A nanobody against a Streptomyces SgcJ/EcaC family oxidoreductase

The starting design is a nanobody that sits against an SgcJ/EcaC family oxidoreductase from Streptomyces, with CDR1 and CDR2 along a helix and the loop after it, and CDR3 reaching across neighbouring strands. Every structure and binding effect described here comes from prediction, and none has been measured.

Target sequence: MIRMTTETADVNSIKQVVATVERTQRTRDAEGFLALFHPDAVWTTAHGKVLIGFDAIAEFTRAVLPTASWDGEVTYEAVHTQFLRPDVAAVKVRQIYHSAEGDTEGAPLYVMTRQDDGRWLLHACQNTEVQVG

Starting nanobody: QVQLQESGGGLVQAGGSLRLSCAASGSISSGSLMGWYRQAPGKQRELVAAINSIGYTIYANSVKGRFTISRDNAANTVYLQMNSLKPEDTAVYYCNVEDIKNPIIERDYWGQGTQVTVSS

In silico complex, binder last:
Amino acid sequence: MIRMTTETADVNSIKQVVATVERTQRTRDAEGFLALFHPDAVWTTAHGKVLIGFDAIAEFTRAVLPTASWDGEVTYEAVHTQFLRPDVAAVKVRQIYHSAEGDTEGAPLYVMTRQDDGRWLLHACQNTEVQVG
Amino acid sequence: QVQLQESGGGLVQAGGSLRLSCAASGSISSGSLMGWYRQAPGKQRELVAAINSIGYTIYANSVKGRFTISRDNAANTVYLQMNSLKPEDTAVYYCNVEDIKNPIIERDYWGQGTQVTVSS
Repeated sequence: MIRMTTETADVNSIKQVVATVERTQRTRDAEGFLALFHPDAVWTTAHGKVLIGFDAIAEFTRAVLPTASWDGEVTYEAVHTQFLRPDVAAVKVRQIYHSAEGDTEGAPLYVMTRQDDGRWLLHACQNTEVQVG
Repeated sequence: QVQLQESGGGLVQAGGSLRLSCAASGSISSGSLMGWYRQAPGKQRELVAAINSIGYTIYANSVKGRFTISRDNAANTVYLQMNSLKPEDTAVYYCNVEDIKNPIIERDYWGQGTQVTVSS
């Protein structure tokens, strides 16, 4: 069915965006990370900092990502993809930061949209720190 | 836990200068962003300037060319040199540290604020 083939291609594209998030975070690549965002995107950090629109996201990212010097390794996995519309996906991501001091876990929600040219972009990102308790 | 103490505010005539200081007590990571926000009565708090640990700076358009932010990493202290002050710079100025410990853990710290009043 054409729907199955299209959905498989979209899931693979979404996974590639998440993999690119991981790579750009690991390499401190601010411009590569920012290229994944929709112009109207919104982002809320795990502690509640609200960034509305690409310019706010870019200003924050350019100030903090290139100077990040944490020694550990971060992994991102798209653990569940739900299509709200054929061109709108809610993606649950699992982040793990592995360090000598132990692991930290995040559970971001990414809302992604497919553009006219077929690219999937981050349209809303809600970071969430998983509390150990 | 990080605590922030601002100093250097006060009353000044238009065209004058002030220098704000903010000292952070406690441990902050190398991924930290230190800076200043301001809030005038009835307005939302807005970014004035910020600086990271290697000297990358951000300025609000309204202060570019007049304000200079600097940072002493050894003292965990950020400074704001405010020149050519205007009455519209009148606000409470808050020190801020955005401490990004890893890609998942972010902490946001605020000072108590220092009043800057610019008379015409």

Numbering is sequential along each chain and follows no antibody scheme. The binder's L33, N52, I54, Y56 and I58 line the target helix from E59 to T67, and its S30 hydrogen-bonds to the target's S69. In CDR3, I100 and P103 pack around the target's W70, while I104 lies across the strands near the target's Y97. The polar contacts include salt bridges from binder E98 to target K49 and from binder R107 to target E129, along with hydrogen bonds from binder E106 to target T45, A46 and H47. This design is the initial running best, and all replacements are in the binder.

The first design, N52→F + I104→Y, seems to hurt predicted binding badly. The model cannot place it on the target with confidence. N52 had hydrogen-bonded to the backbone of target A63, which phenylalanine's side chain cannot do, and I104 had fitted against target Q95 to Y97, T104 to G106 and E129. An aromatic ring could be too bulky at either site, but the two effects cannot be separated.

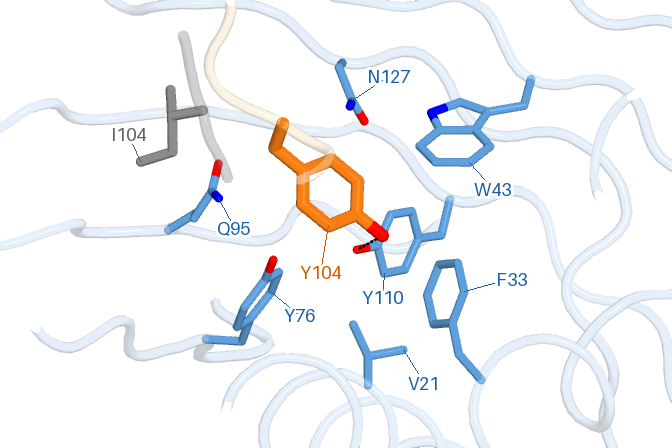
I104→Y near target Y76, Q95 and Y110, with the old side chain gray, the new one orange and target residues blue. Only one of the repeated predictions is pictured each time, with dashes for its possible hydrogen bonds; a bond that most other predictions lack is treated as absent in the text.

Per the model, K101→V + P103→M probably lowers affinity. K101 only grazes target W70, whereas V101 makes a backbone hydrogen bond to it. M103 keeps the proline's contacts with target W70 and V74 and reaches Q25, but lets go of Y97. Losing that packing, or proline's restraint on the loop, may outweigh the gains, though neither replacement is tested alone.

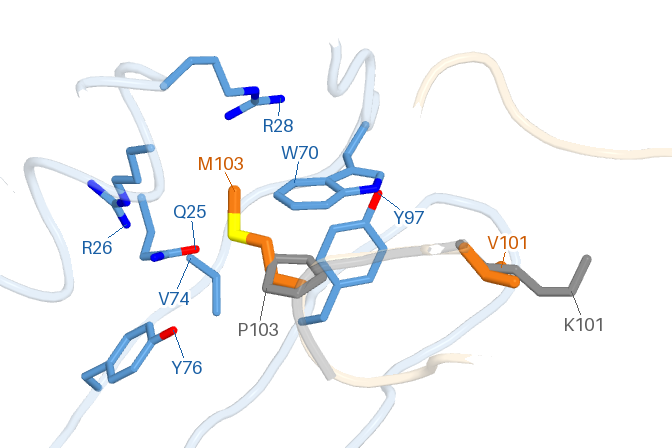
K101→V + P103→M among target Q25, W70, V74 and Y97.

For D108→E, the prediction is a probable improvement. Both side chains pack against target H47, so the contacts offer no clear explanation. The extra methylene may let the same charge settle more comfortably beside the histidine. E108 is carried forward in the new running best.

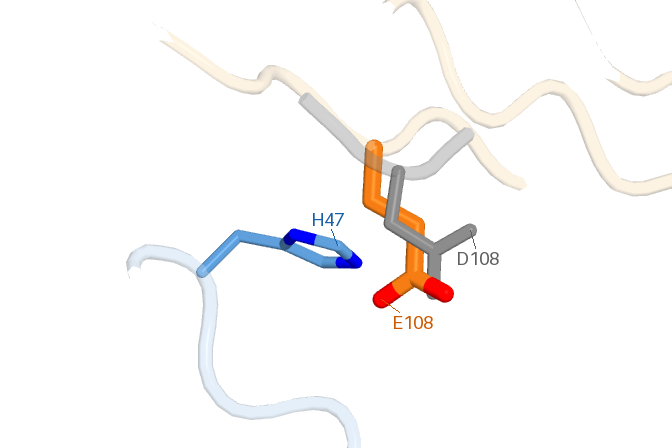
D108→E beside target H47.

The I58→N variant is predicted to bind less strongly than the running best. Asparagine still rests against target E59 and adds a hydrogen bond to it, but binder Y56 loses its packing on target R62. A hydrogen bond at the edge of an interface competes with water, and this one may not repay the loss of isoleucine's nonpolar surface.

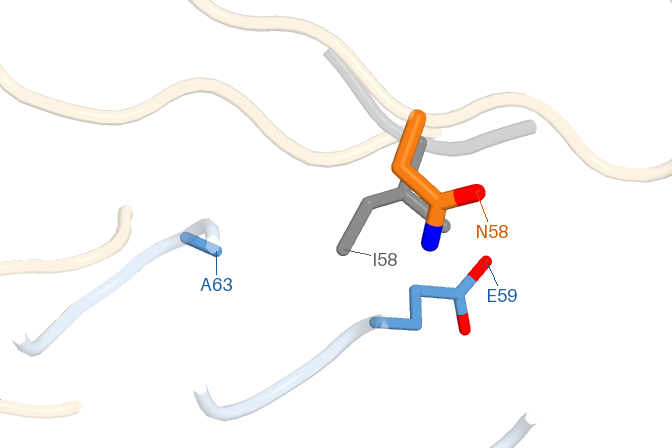
I58→N near target E59 and A63.

Carrying G31→L + N102→M, the binder falls far short of the running best in predicted binding. No reliable pose emerges. G31 had lightly brushed target V64, T67 and A68, and N102 had packed on target W70 and Y97. Leucine may need more room than the glycine site offers, or methionine may disturb CDR3; the pair does not tell us which.

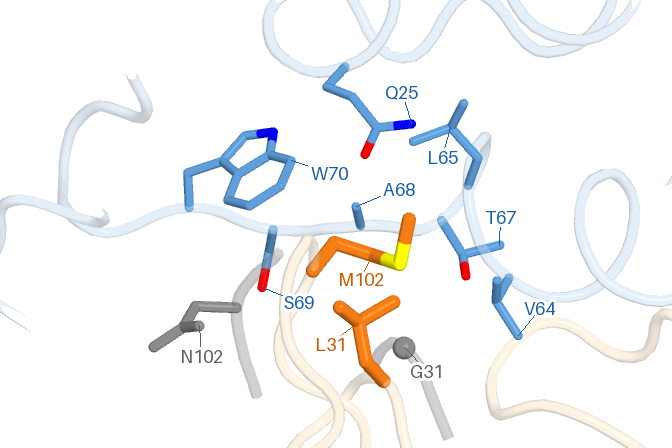
G31→L + N102→M near target V64, T67, A68 and W70.

Modelled binding after N102→I is worse than that of the running best. Isoleucine touches the same target residues, W70 and Y97, but binder E98 loses its packing on target K49, and binder E106 its hydrogen bond to target T45. I would infer that asparagine helps set the shape of CDR3, so that replacing it is felt elsewhere along the loop.

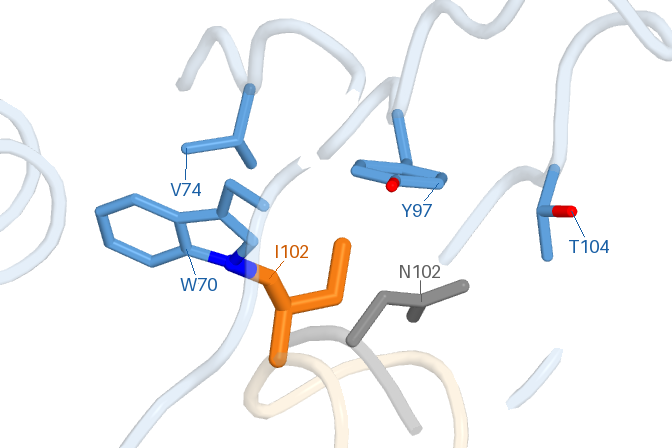
N102→I near target W70, V74 and Y97.

L33→E seems to do severe harm to predicted binding. Leucine had covered target F60, A63 and V64, and with glutamate the model finds no convincing arrangement of the complex. That patch is nonpolar, so a carboxylate pressed against it would presumably shed its water with little in return.

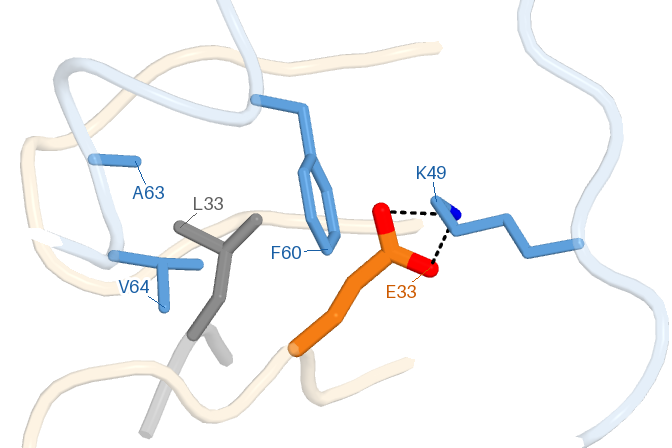
L33→E facing target F60, A63 and V64.

According to the model, E106→Q probably leaves affinity about where it is. Glutamine keeps the hydrogen bonds and packing with target T45 and H47, losing only the bond to the backbone of A46. The negative charge appears dispensable here when an amide can make similar contacts. The running best keeps E106.

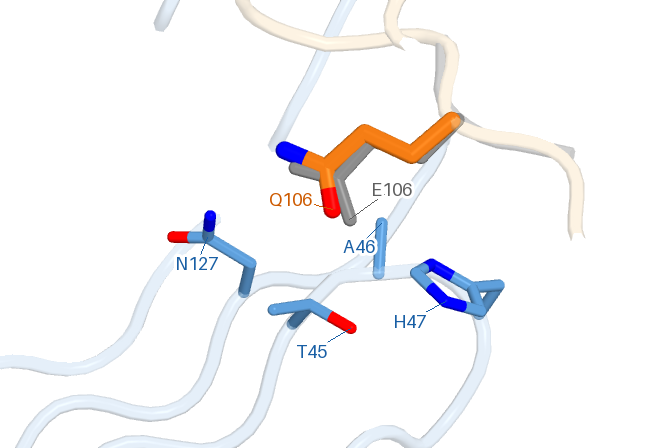
E106→Q beside target T45, A46 and H47.

N52→I + E98→Q comes out as a probable large impairment in the prediction. Its position on the target is too uncertain to read contacts from. Isoleucine cannot make N52's hydrogen bond to the backbone of target A63, and glutamine cannot make E98's salt bridge with target K49. Both designs that replace N52 have now fared very poorly, which suggests that it matters, but each carries a second replacement.

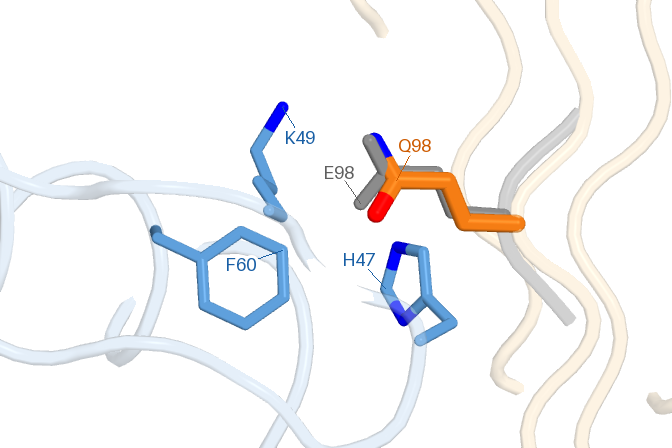
E98→Q near target H47, K49 and F60, with the variant laid onto the earlier design's pose.

The L33→I variant is expected to bind more weakly than the running best. Isoleucine holds target A63 and V64 but no longer reaches F60. Binder S30 loses its hydrogen bonds with target T67, and binder Y37 its bond to target K49, although binder I100 gains a backbone bond to target W70. Branching closer to the backbone apparently changes the fit enough to shift the neighbours.

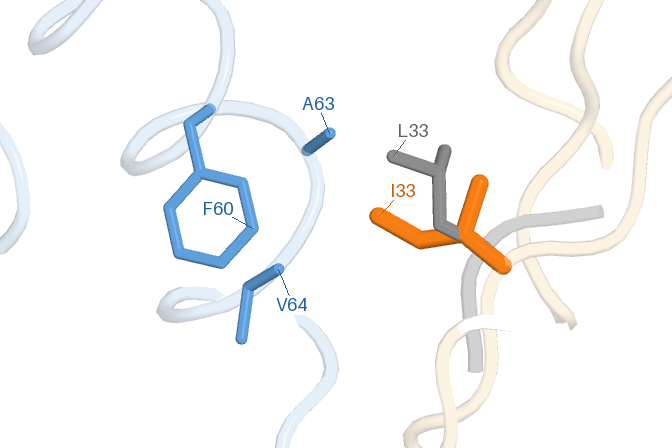
L33→I facing target F60, A63 and V64.

With L33→F, the binder greatly underperforms the running best in modelled binding. The ring also touches target A63 and V64 and misses F60. The bonds between binder S30 and target T67 go again, as does the packing of binder Y56 on target R62. Taken together, the replacements at 33 suggest that this patch needs leucine's particular shape as well as its hydrophobicity.

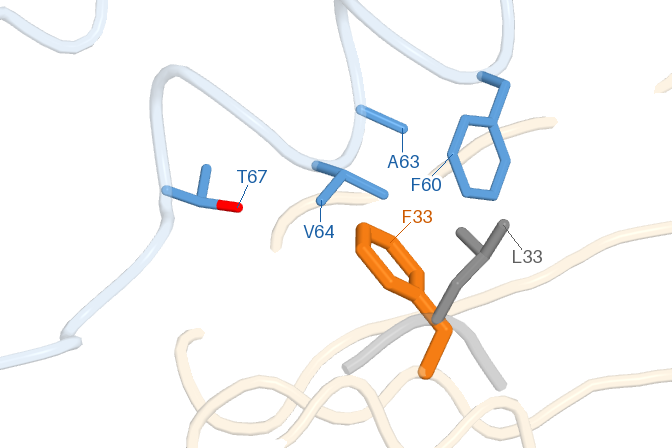
L33→F near target F60, A63, V64 and T67.

Predicted binding after I58→K + N102→A is poorer than that of the running best. Lysine adds a salt bridge to target E59, while alanine keeps target Y97 but loses W70. Binder I105 and E106 pick up packing on target Y97 and A46, respectively. However, binder Y56 comes off target R62, as it did with I58→N, and binder E106 loses its bond to target T45, as it did with N102→I. Either replacement could therefore contribute to the decline.

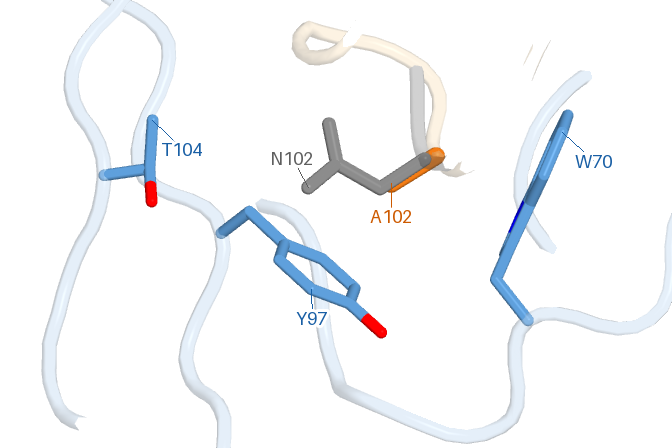
N102→A near target W70, Y97 and T104.

E98→Y seems to help predicted binding. The salt bridge with target K49 is given up, but tyrosine packs against target H47, K49 and F60 and hydrogen-bonds to T45. A ring with a polar tip plausibly suits this mixed surface better than a carboxylate does. The gain comes even though binder E106 loses its contacts with target H47 and binder N102 comes off target W70. Y98 joins E108 in the running best.

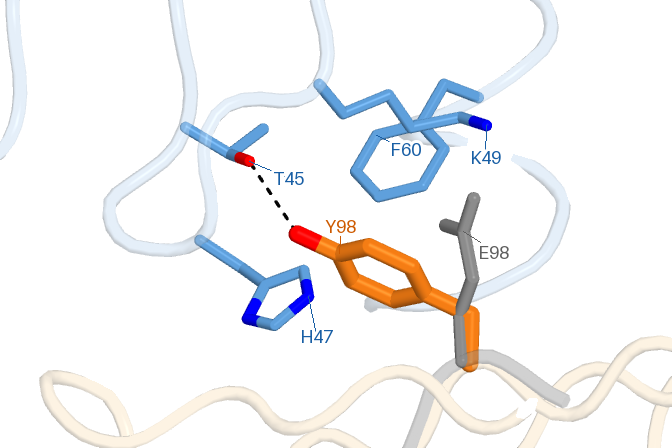
E98→Y among target T45, H47, K49 and F60.

Per the model, G31→A + I100→V probably boosts affinity. Where glycine made only glancing contact, alanine packs on target A68 and W70. V100 keeps isoleucine's contact with target V64 and adds both packing and a backbone hydrogen bond with W70. Binder K101 also gains a backbone bond to W70 and binder S30 a bond to target S69, while binder I104 leaves target T104. Adding a methyl group on one loop and removing one from the other may let both close in around the tryptophan. The credit belongs to the pair, and both replacements are carried forward.

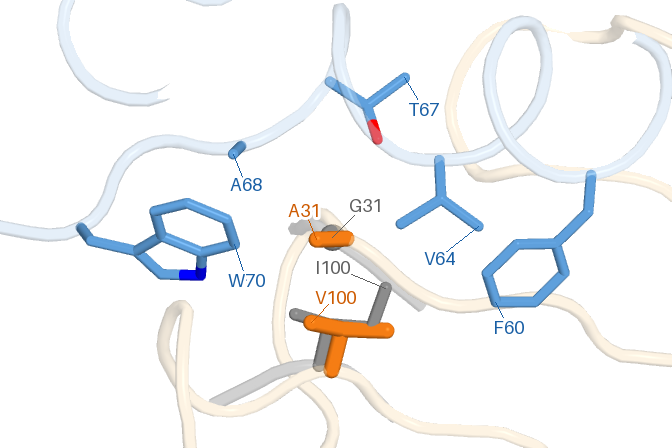
G31→A + I100→V near target V64, A68 and W70.

For Y56→M, the prediction is a probable wash. Methionine packs on target R62 where tyrosine packed on A63, and binder A31 loses its contact with target W70. Trading one helix contact for another seems to be tolerated, so an aromatic ring may not be essential here. The running best keeps Y56.

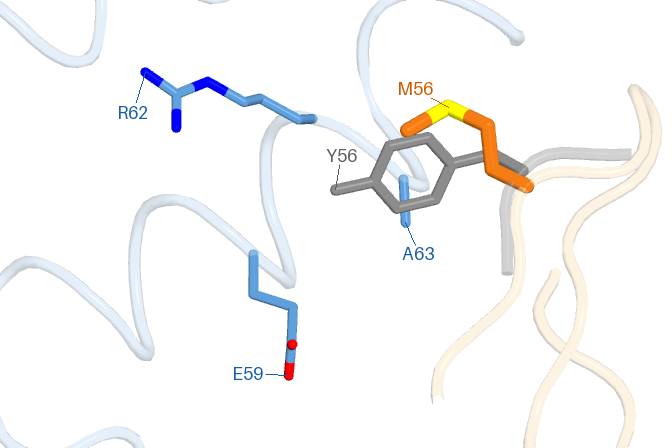
Y56→M near target E59, R62 and A63.

The best design overall carries G31→A + E98→Y + I100→V + D108→E. It is predicted to bind far better than the starting design, and its interface is modelled with confidence.

Final nanobody: QVQLQESGGGLVQAGGSLRLSCAASGSISSASLMGWYRQAPGKQRELVAAINSIGYTIYANSVKGRFTISRDNAANTVYLQMNSLKPEDTAVYYCNVYDVKNPIIEREYWGQGTQVTVSS

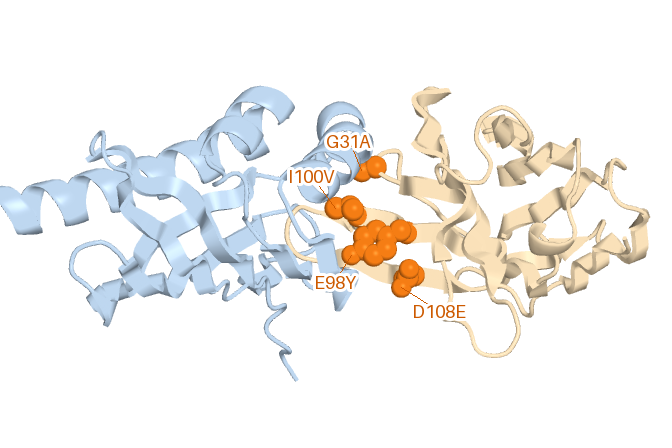
The whole final complex, with the target pale blue, the binder pale orange and the side chains that differ from the start as orange spheres.

Against this target, the predictions favor close, well-shaped packing over added charge. On the helix, they favor binder L33 against target F60, A63 and V64, with glutamate, phenylalanine and even isoleucine to be avoided. They also favor I58 beside target E59, where designs offering a hydrogen bond or salt bridge do worse. N52 is worth keeping for its bond to the target backbone, though that evidence comes only from paired replacements, and position 56 accepts tyrosine or methionine.

Around target W70 and Y97, the preference is for the compact binder pair A31 and V100, which comes with backbone hydrogen bonds to W70, and for retaining N102. Binder P103 and I104 supply packing on the strands, and larger side chains at 31, 103 or 104 call for caution, although each was tried only alongside another change. At the surface formed by target T45, H47, K49 and F60, the predictions favor a tyrosine at binder 98 that can both pack and hydrogen-bond, supported by glutamate or glutamine at 106 and by glutamate in preference to aspartate at 108.